The target was a sterol-binding domain protein from the Bacteroidota/Chlorobiota group.

Target sequence: MPKYTSIPEVLESYKERFLPDQAAGVEGVVQLNLTGEGGGEYYMVIKDGTLEIKEGKHENPTVTVTTSAENWLKINNGEANPMSLMMMGKLKVSGSLPMAMKFQSLFRMG

Starting binder sequence: MSKEEIIEEMEEIFKEFMRLLATGASDEKAEKKLEKLQKLLDELKKQGYSDEEIAKILDRAYRIVIRQLR

Here is the predicted structure of the unmutated complex.
Amino acid sequence: MPKYTSIPEVLESYKERFLPDQAAGVEGVVQLNLTGEGGGEYYMVIKDGTLEIKEGKHENPTVTVTTSAENWLKINNGEANPMSLMMMGKLKVSGSLPMAMKFQSLFRMG
Amino acid sequence: MSKEEIIEEMEEIFKEFMRLLATGASDEKAEKKLEKLQKLLDELKKQGYSDEEIAKILDRAYRIVIRQLR
Repeated sequence: MPKYTSIPEVLESYKERFLPDQAAGVEGVVQLNLTGEGGGEYYMVIKDGTLEIKEGKHENPTVTVTTSAENWLKINNGEANPMSLMMMGKLKVSGSLPMAMKFQSLFRMG
Repeated sequence: MSKEEIIEEMEEIFKEFMRLLATGASDEKAEKKLEKLQKLLDELKKQGYSDEEIAKILDRAYRIVIRQLR
């Protein structure tokens, strides 16, 4: 049974799952463009051990991650591997790939 | 190339990719490794492998690499 069934649930979960001590010295903006049903455009600002989540497009994100809302749910439910999706062309990373990888480490699983 | 040869090369390139990310190497080098991986996946598709089969191959390769990096 999946823990998250919608993108708003996942985004709300990030507030609980965020690990400020892992974010020390990390600054950047992760733009998340989710296609398909239930998708949307969101960006997340990481600075000084804090996390801000906003709807819309940031004018100059550090990295942009584009995938379907369905795939993003699967990733956050532990049902898909983001590296496999990227290698299959089902998840696109534009900008700082290291920031995208670091971003994943800033949150508790699940 | 045989399935086994493709998988072996994918594992080596993936290991190099993960090393580049861990050491903070340039985004360009990491991107080139990803392109090589994607070409190997295209070869598997040309050999008739389904998306589901390819996903299983990638998950196995990922687990092997993560184990070796520990």

All structures and binding changes described here were predicted by computation, not measured.

## Design 1

Phe14→Ile + Leu58→Tyr, in binder helices 1 and 3, gave a predicted loss against the starting sequence. Neither version could be placed reliably on the target, so no contacts explained the difference. The start remained the parent, the best design so far and the basis for the next swaps.

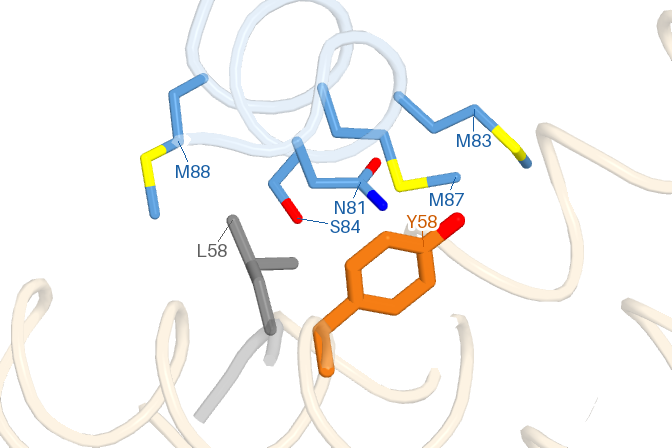
Leu58→Tyr, with the old side chain gray, the new one orange and target residues, including Ser84, Met87 and Met88, blue. These views use one predicted model apiece and draw its polar contacts as dashes; the discussion ignores those that don't recur across predictions.

## Design 2

Asp51→Glu + Ala55→Leu + Leu58→Val, all in helix 3, raised predicted affinity and became the parent. A defined interface emerged: Glu51 formed a salt bridge with target Lys90, Leu55 lay against target Met88, and Val58 met target Ser84 and Met87. Longer reach at 51 and more nonpolar surface at 55 plausibly helped, though no swap was tested alone.

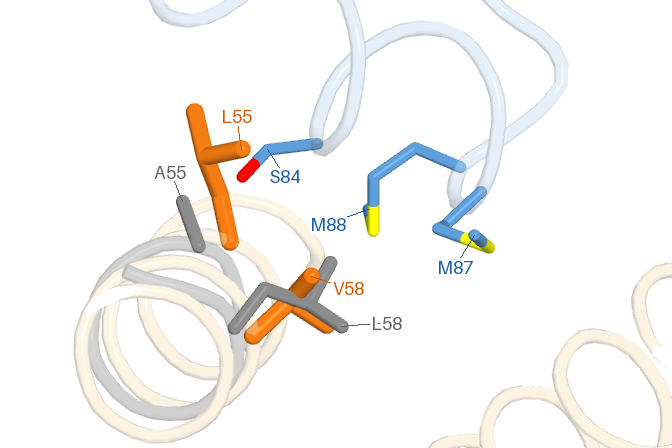
Leu58→Val and Ala55→Leu beside target Ser84, Met87 and Met88.

## Design 3

Phe17→Ala + Gln38→Tyr + Ile54→Leu, one swap per helix, lowered predicted affinity. The binder's placement became uncertain. In the parent, Phe17 had covered target Met83, Met86 and Leu97, Gln38 had grazed Met86 and Met87, and Ile54 had met Met88. Removing a ring from that nonpolar patch was one likely cost.

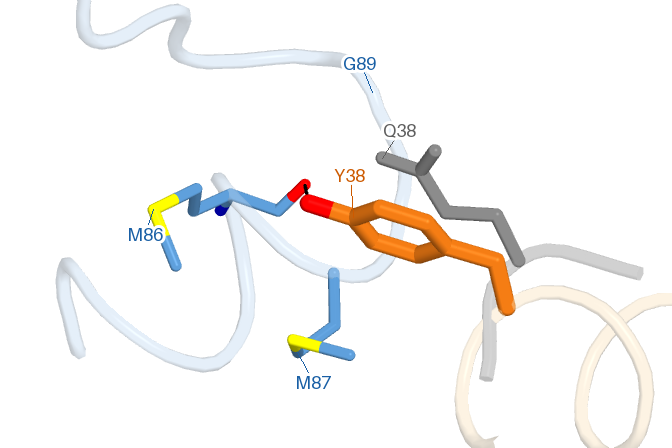
Gln38→Tyr near target Met86, Met87 and Gly89.

## Design 4

A predicted loss followed Phe17→Leu + Met18→Tyr + Asp27→Glu, in helices 1 and 2. The old side chains had touched the target at the Phe17 patch, Met83 (lightly) and Pro98, respectively; the variant had no dependable fit. Leucine, though hydrophobic, may have been a poor substitute for a broad ring.

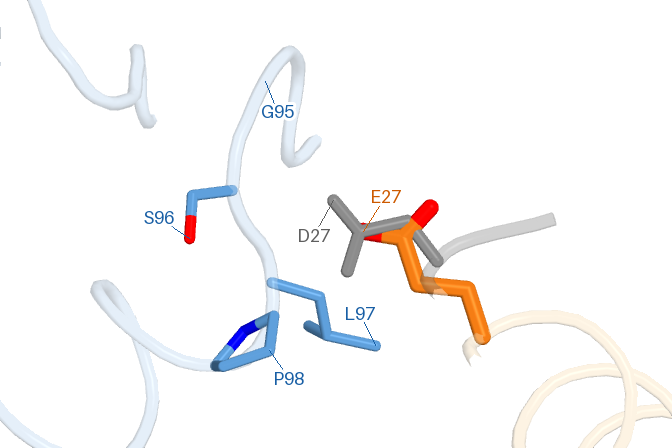
Asp27→Glu near target Leu97 and Pro98.

## Design 5

Leu55→Met + Asp59→Gln, in helix 3, left predicted affinity essentially unchanged, and the parent stayed. Met55 kept the contact with target Met88 and added Ser84. Gln59 gave up aspartate's hydrogen bond to Ser84, only brushing it and target Ala80 and Asn81. The effects may have cancelled, or both been small.

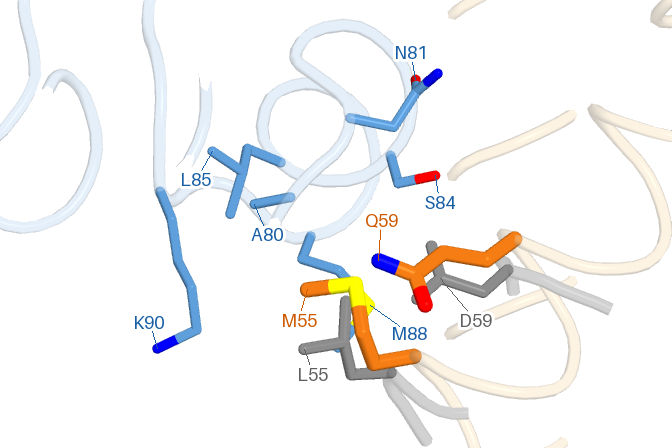
Leu55→Met and Asp59→Gln around target Asn81, Ser84 and Met88.

## Design 6

With Leu21→Tyr + Glu51→Gln, in helices 1 and 3, predicted affinity was lower. No convincing complex remained. Neutral glutamine could not reproduce the salt bridge to target Lys90, and tyrosine may have been too bulky where leucine had rested on target Leu97 and Met101.

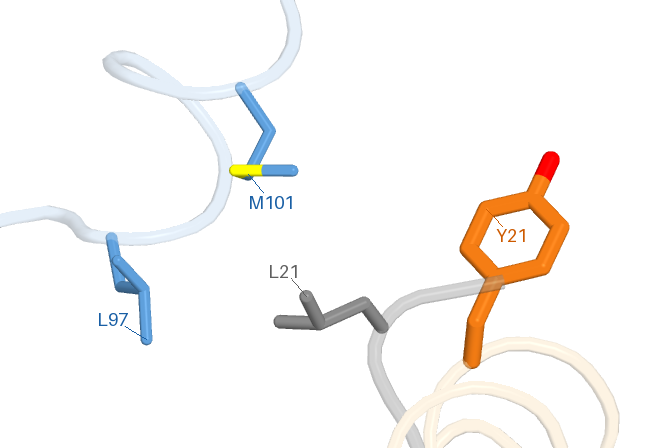
Leu21→Tyr, laid onto the parent's pose, beside target Leu97 and Met101.

## Design 7

Ile54→Trp + Tyr62→Leu, in helix 3, also produced a predicted loss. Ile54 had adjoined target Met88, and Tyr62 target Asn81 and Met83, but the variant's position was unresolved. Tryptophan's bulk at 54 was a possible cause.

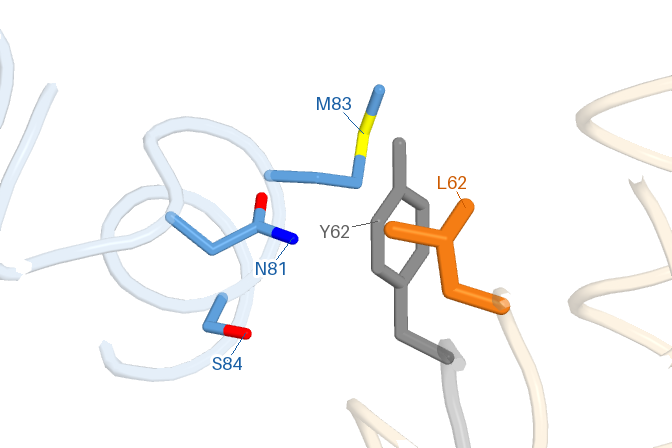
Tyr62→Leu near target Asn81, Met83 and Ser84.

## Design 8

Leu21→Val + Leu37→Met, in helices 1 and 2, brought a predicted gain and was carried forward. Val21 kept target Leu97 and Met101 and added Pro98, while Met37 stayed against Met87. Binder Leu55 and Val58 picked up target Leu85 and Met88, respectively, as binder Leu34 left Met86 and Leu41 left Met87. The smaller valine may have let the helices settle differently.

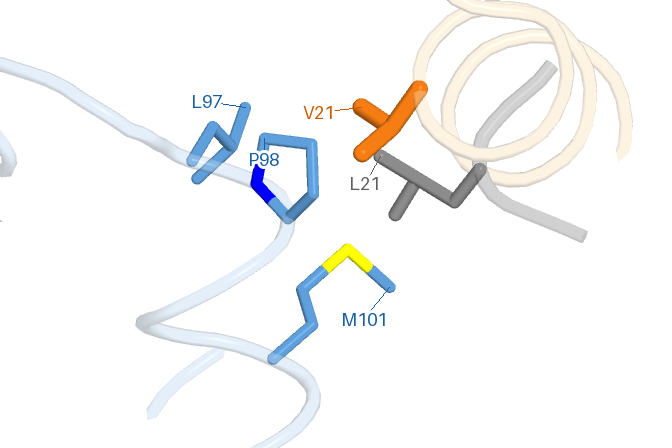
Leu21→Val beside target Leu97, Pro98 and Met101.

## Design 9

Predicted affinity rose with Leu34→Val + Tyr62→Val, in helices 2 and 3, making this the parent. Val34 retained target Met87, but Val62 only skimmed Asn81 and Met83, along with Ser84. Binder Leu55 lost target Leu85, and Asp59 lost a hydrogen bond to target Asn81. These thinner contacts did not explain the gain, but the ring at 62 was evidently dispensable.

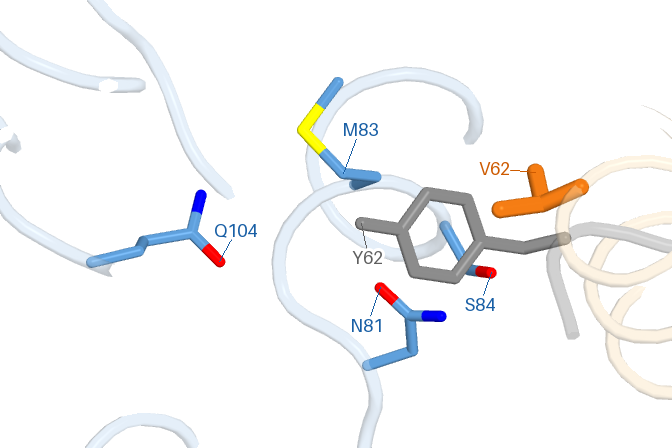
Tyr62→Val near target Asn81, Met83 and Ser84.

## Design 10

Phe14→Trp + Asp59→Gly, in helices 1 and 3, caused a large predicted loss. The model could no longer seat the binder with confidence. Tryptophan enlarged a ring that had nestled against target Met83 and Met87, while glycine removed the side chain bonded to target Ser84 and may have loosened the helix.

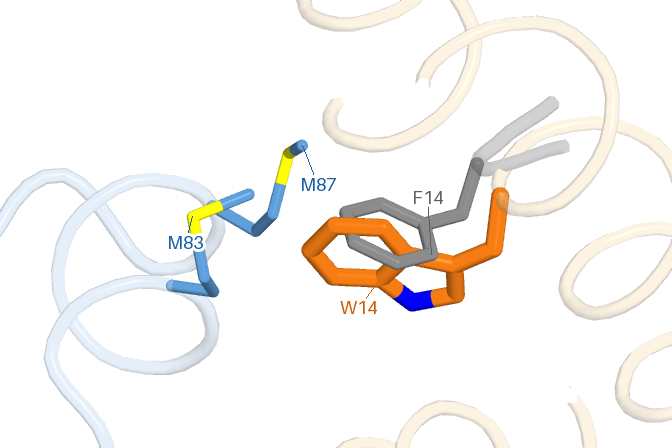
Phe14→Trp beside target Met83 and Met87.

## Design 11

Lys29→Leu + Leu55→Glu, in helices 2 and 3, yielded a predicted gain and replaced the parent. Position 29 had no consistent target contact before or after. Glu55 lay against target Met88 as leucine had, presumably through its methylene groups. The contacts left this gain unexplained.

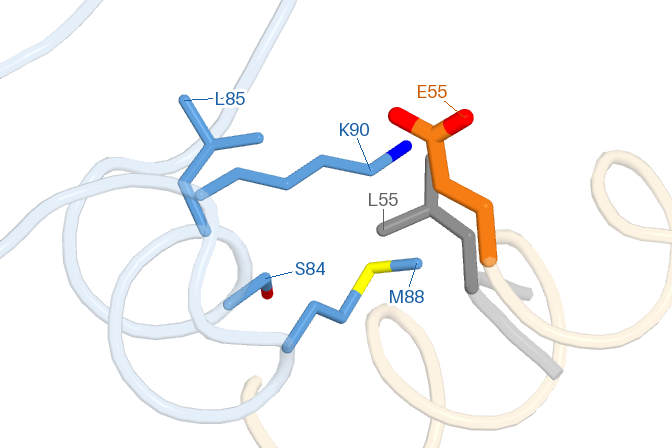
Leu55→Glu near target Met88 and Lys90.

## Design 12

Ala30→Leu + Asp59→Glu, in helices 2 and 3, reduced predicted affinity. Leu30, like alanine, only grazed target Leu97. Glu59 traded the hydrogen bond to target Ser84 for glancing contacts with it, Glu79 and Ala80, perhaps bringing like charges together. Binder Met18 and Val21 also lost target Met101 and Pro98, respectively.

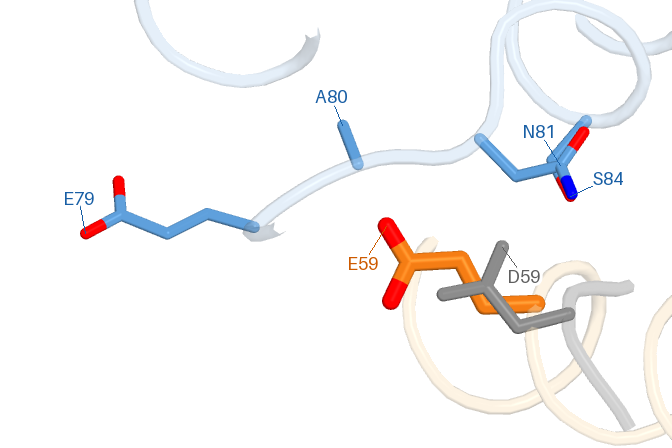
Asp59→Glu near target Glu79, Ala80 and Ser84.

## Design 13

Predicted affinity fell sharply with Phe17→Ile + Gln38→Tyr, in helices 1 and 2. The binding arrangement became unclear. Phe17 had spanned target Met83, Met86, Met87 and Leu97, and Gln38 had lightly bordered Met86 through Gly89. As in design 3, the missing ring and the added tyrosine could not be judged separately.

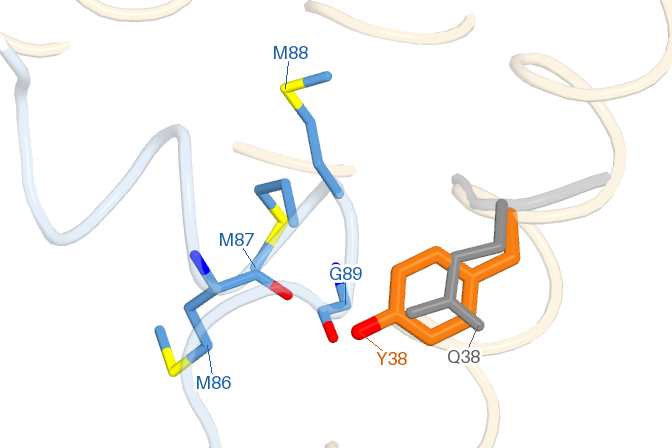
Gln38→Tyr, laid onto the parent's pose, near target Met86 through Gly89.

## Design 14

Glu31→Arg + Val34→Arg + Glu51→Lys, in helices 2 and 3, led to a large predicted loss. Position 31 still made no lasting contact. Arg34 exchanged valine's close fit against target Met87 for faint contacts along Met86 through Gly89. Lys51 lost the salt bridge to target Lys90, and binder Phe17 left target Met83. Positive charge probably suited neither the methionines nor the lysine.

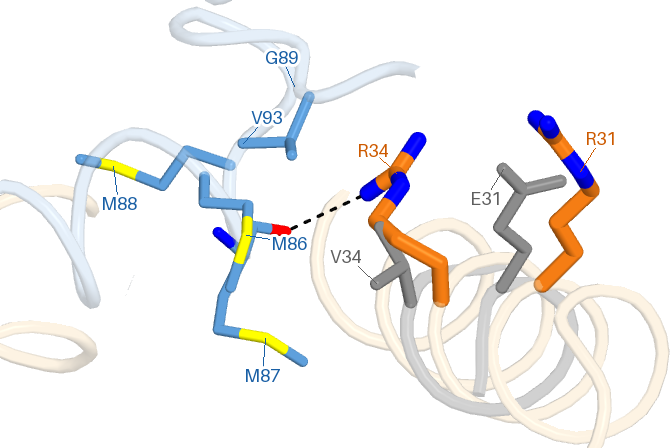
Val34→Arg and Glu31→Arg near target Met86, Met87 and Val93.

## Design 15

Phe14→Trp + Val58→Gln, in helices 1 and 3, made predicted affinity far lower. Trp14 kept target Met83 and Met87 and added Ser84, whereas polar Gln58 kept Ser84 but lost Met88. Target Met101 switched from binder Met18 to Phe17. Both Trp14 designs fared badly, suggesting excess bulk, although each carried a second suspect swap.

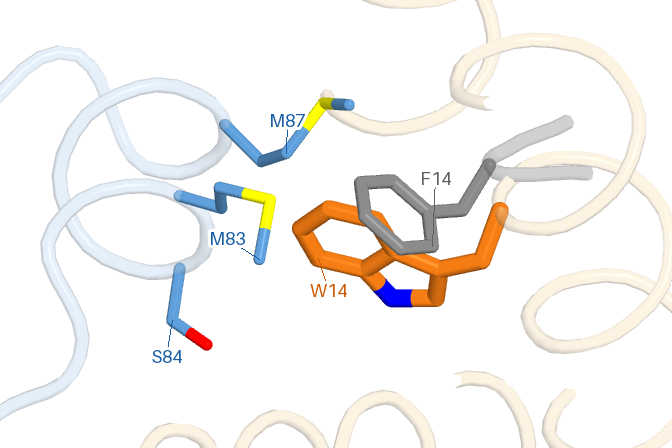
Phe14→Trp beside target Met83, Ser84 and Met87.

## Design 16

Met37→Lys + Leu41→Glu + Glu55→Leu, in helices 2 and 3, gave a steep predicted loss. No trustworthy placement survived. Met37 had contacted target Met87, and Leu41 and Glu55 target Met88. Since Leu55 had served in earlier parents, the new charges facing methionines were the likelier cause.

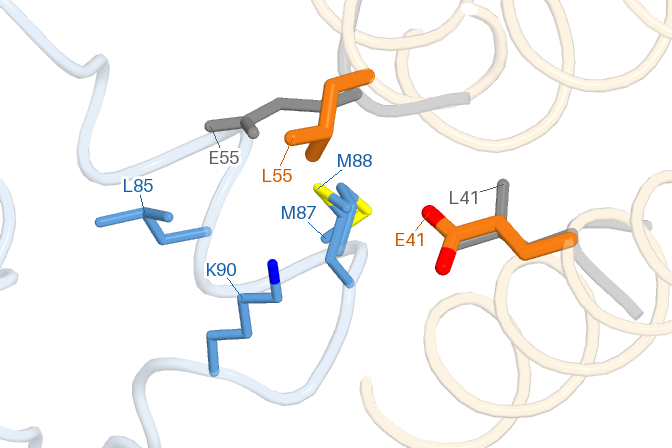
Glu55→Leu and Leu41→Glu, laid onto the parent's pose, near target Met87, Met88 and Lys90.

## Design 17

Glu31→Met + Leu41→Val, in helix 2, delivered a predicted gain and was kept. Met31 brushed target Val93 and Leu97, where glutamate had made no steady contact, and Val41 retained target Met88. Binder Asp27 gained contact with target Leu97 and a hydrogen bond to its backbone; Val34 gained target Met86, while Val21 lost Pro98. Helix 2 appeared to fit more closely.

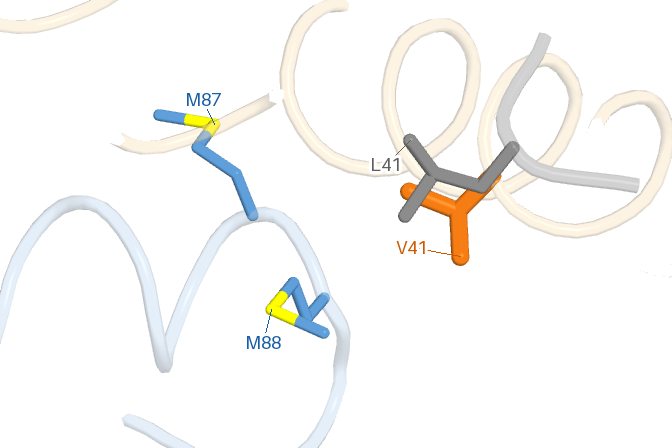
Leu41→Val beside target Met87 and Met88.

## Design 18

Val21→Trp + Ile54→Val + Asp59→Asn, in helices 1 and 3, resulted in lower predicted affinity. Val54 preserved the contact with target Met88, and Asn59 the hydrogen bond to Ser84. Trp21, however, met target Met101 instead of Leu97, and binder Phe17 lost target Met83. As with Tyr21, a large ring may have displaced helix 1.

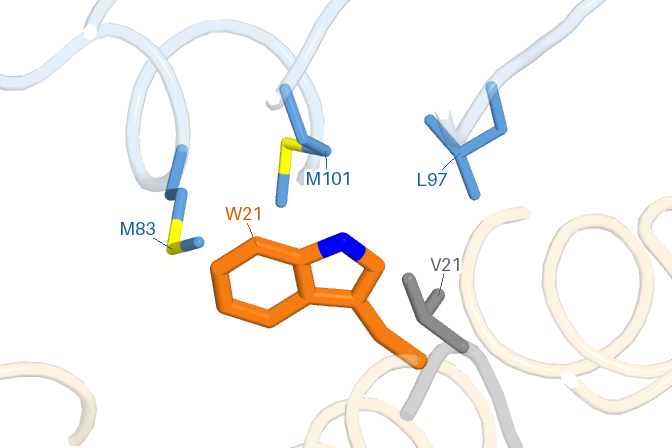
Val21→Trp near target Met83, Leu97 and Met101.

## What the predictions favor

Design 17 was the best overall, with a confidently modelled interface and far higher predicted affinity than the start.

Final binder sequence: MSKEEIIEEMEEIFKEFMRLVATGASDELAMKKVEKMQKLVDELKKQGYSEEEIEKIVDRAVRIVIRQLR

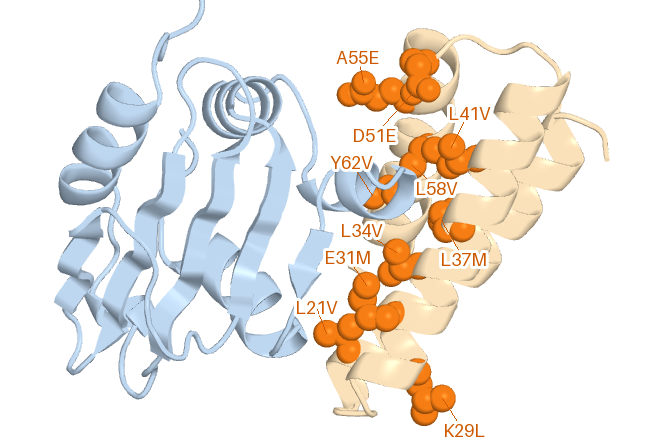
The final complex, with the target pale blue, the binder pale orange and side chains that differ from the start as orange spheres.

The predictions favored nonpolar cover for the target's methionine-rich surface. Binder Phe14 and Phe17 covered target Met83 and Met87, with Phe17 also reaching Met86 and Leu97. Binder Met18 met target Met101, and Val21 met Leu97. Smaller hydrophobic side chains suited the rest: binder Val34 and Met37 at target Met87, and binder Val41, Ile54 and Val58 at target Met88. Position 55 accommodated leucine, methionine or glutamate.

Polar partners completed the preferred interface: binder Glu51 for target Lys90, Asp27 and Gln38 for the target backbone at Leu97 and Met86, respectively, and Asp59 for target Ser84, although a design lacking that last bond broke even.

Because swaps always came in groups, the cautions are inferences. The predictions argued against replacing either phenylalanine, adding large rings at binder positions 21, 38 or 54, placing charges at 34, 37 or 41, making 58 polar, and removing the negative charge at 51.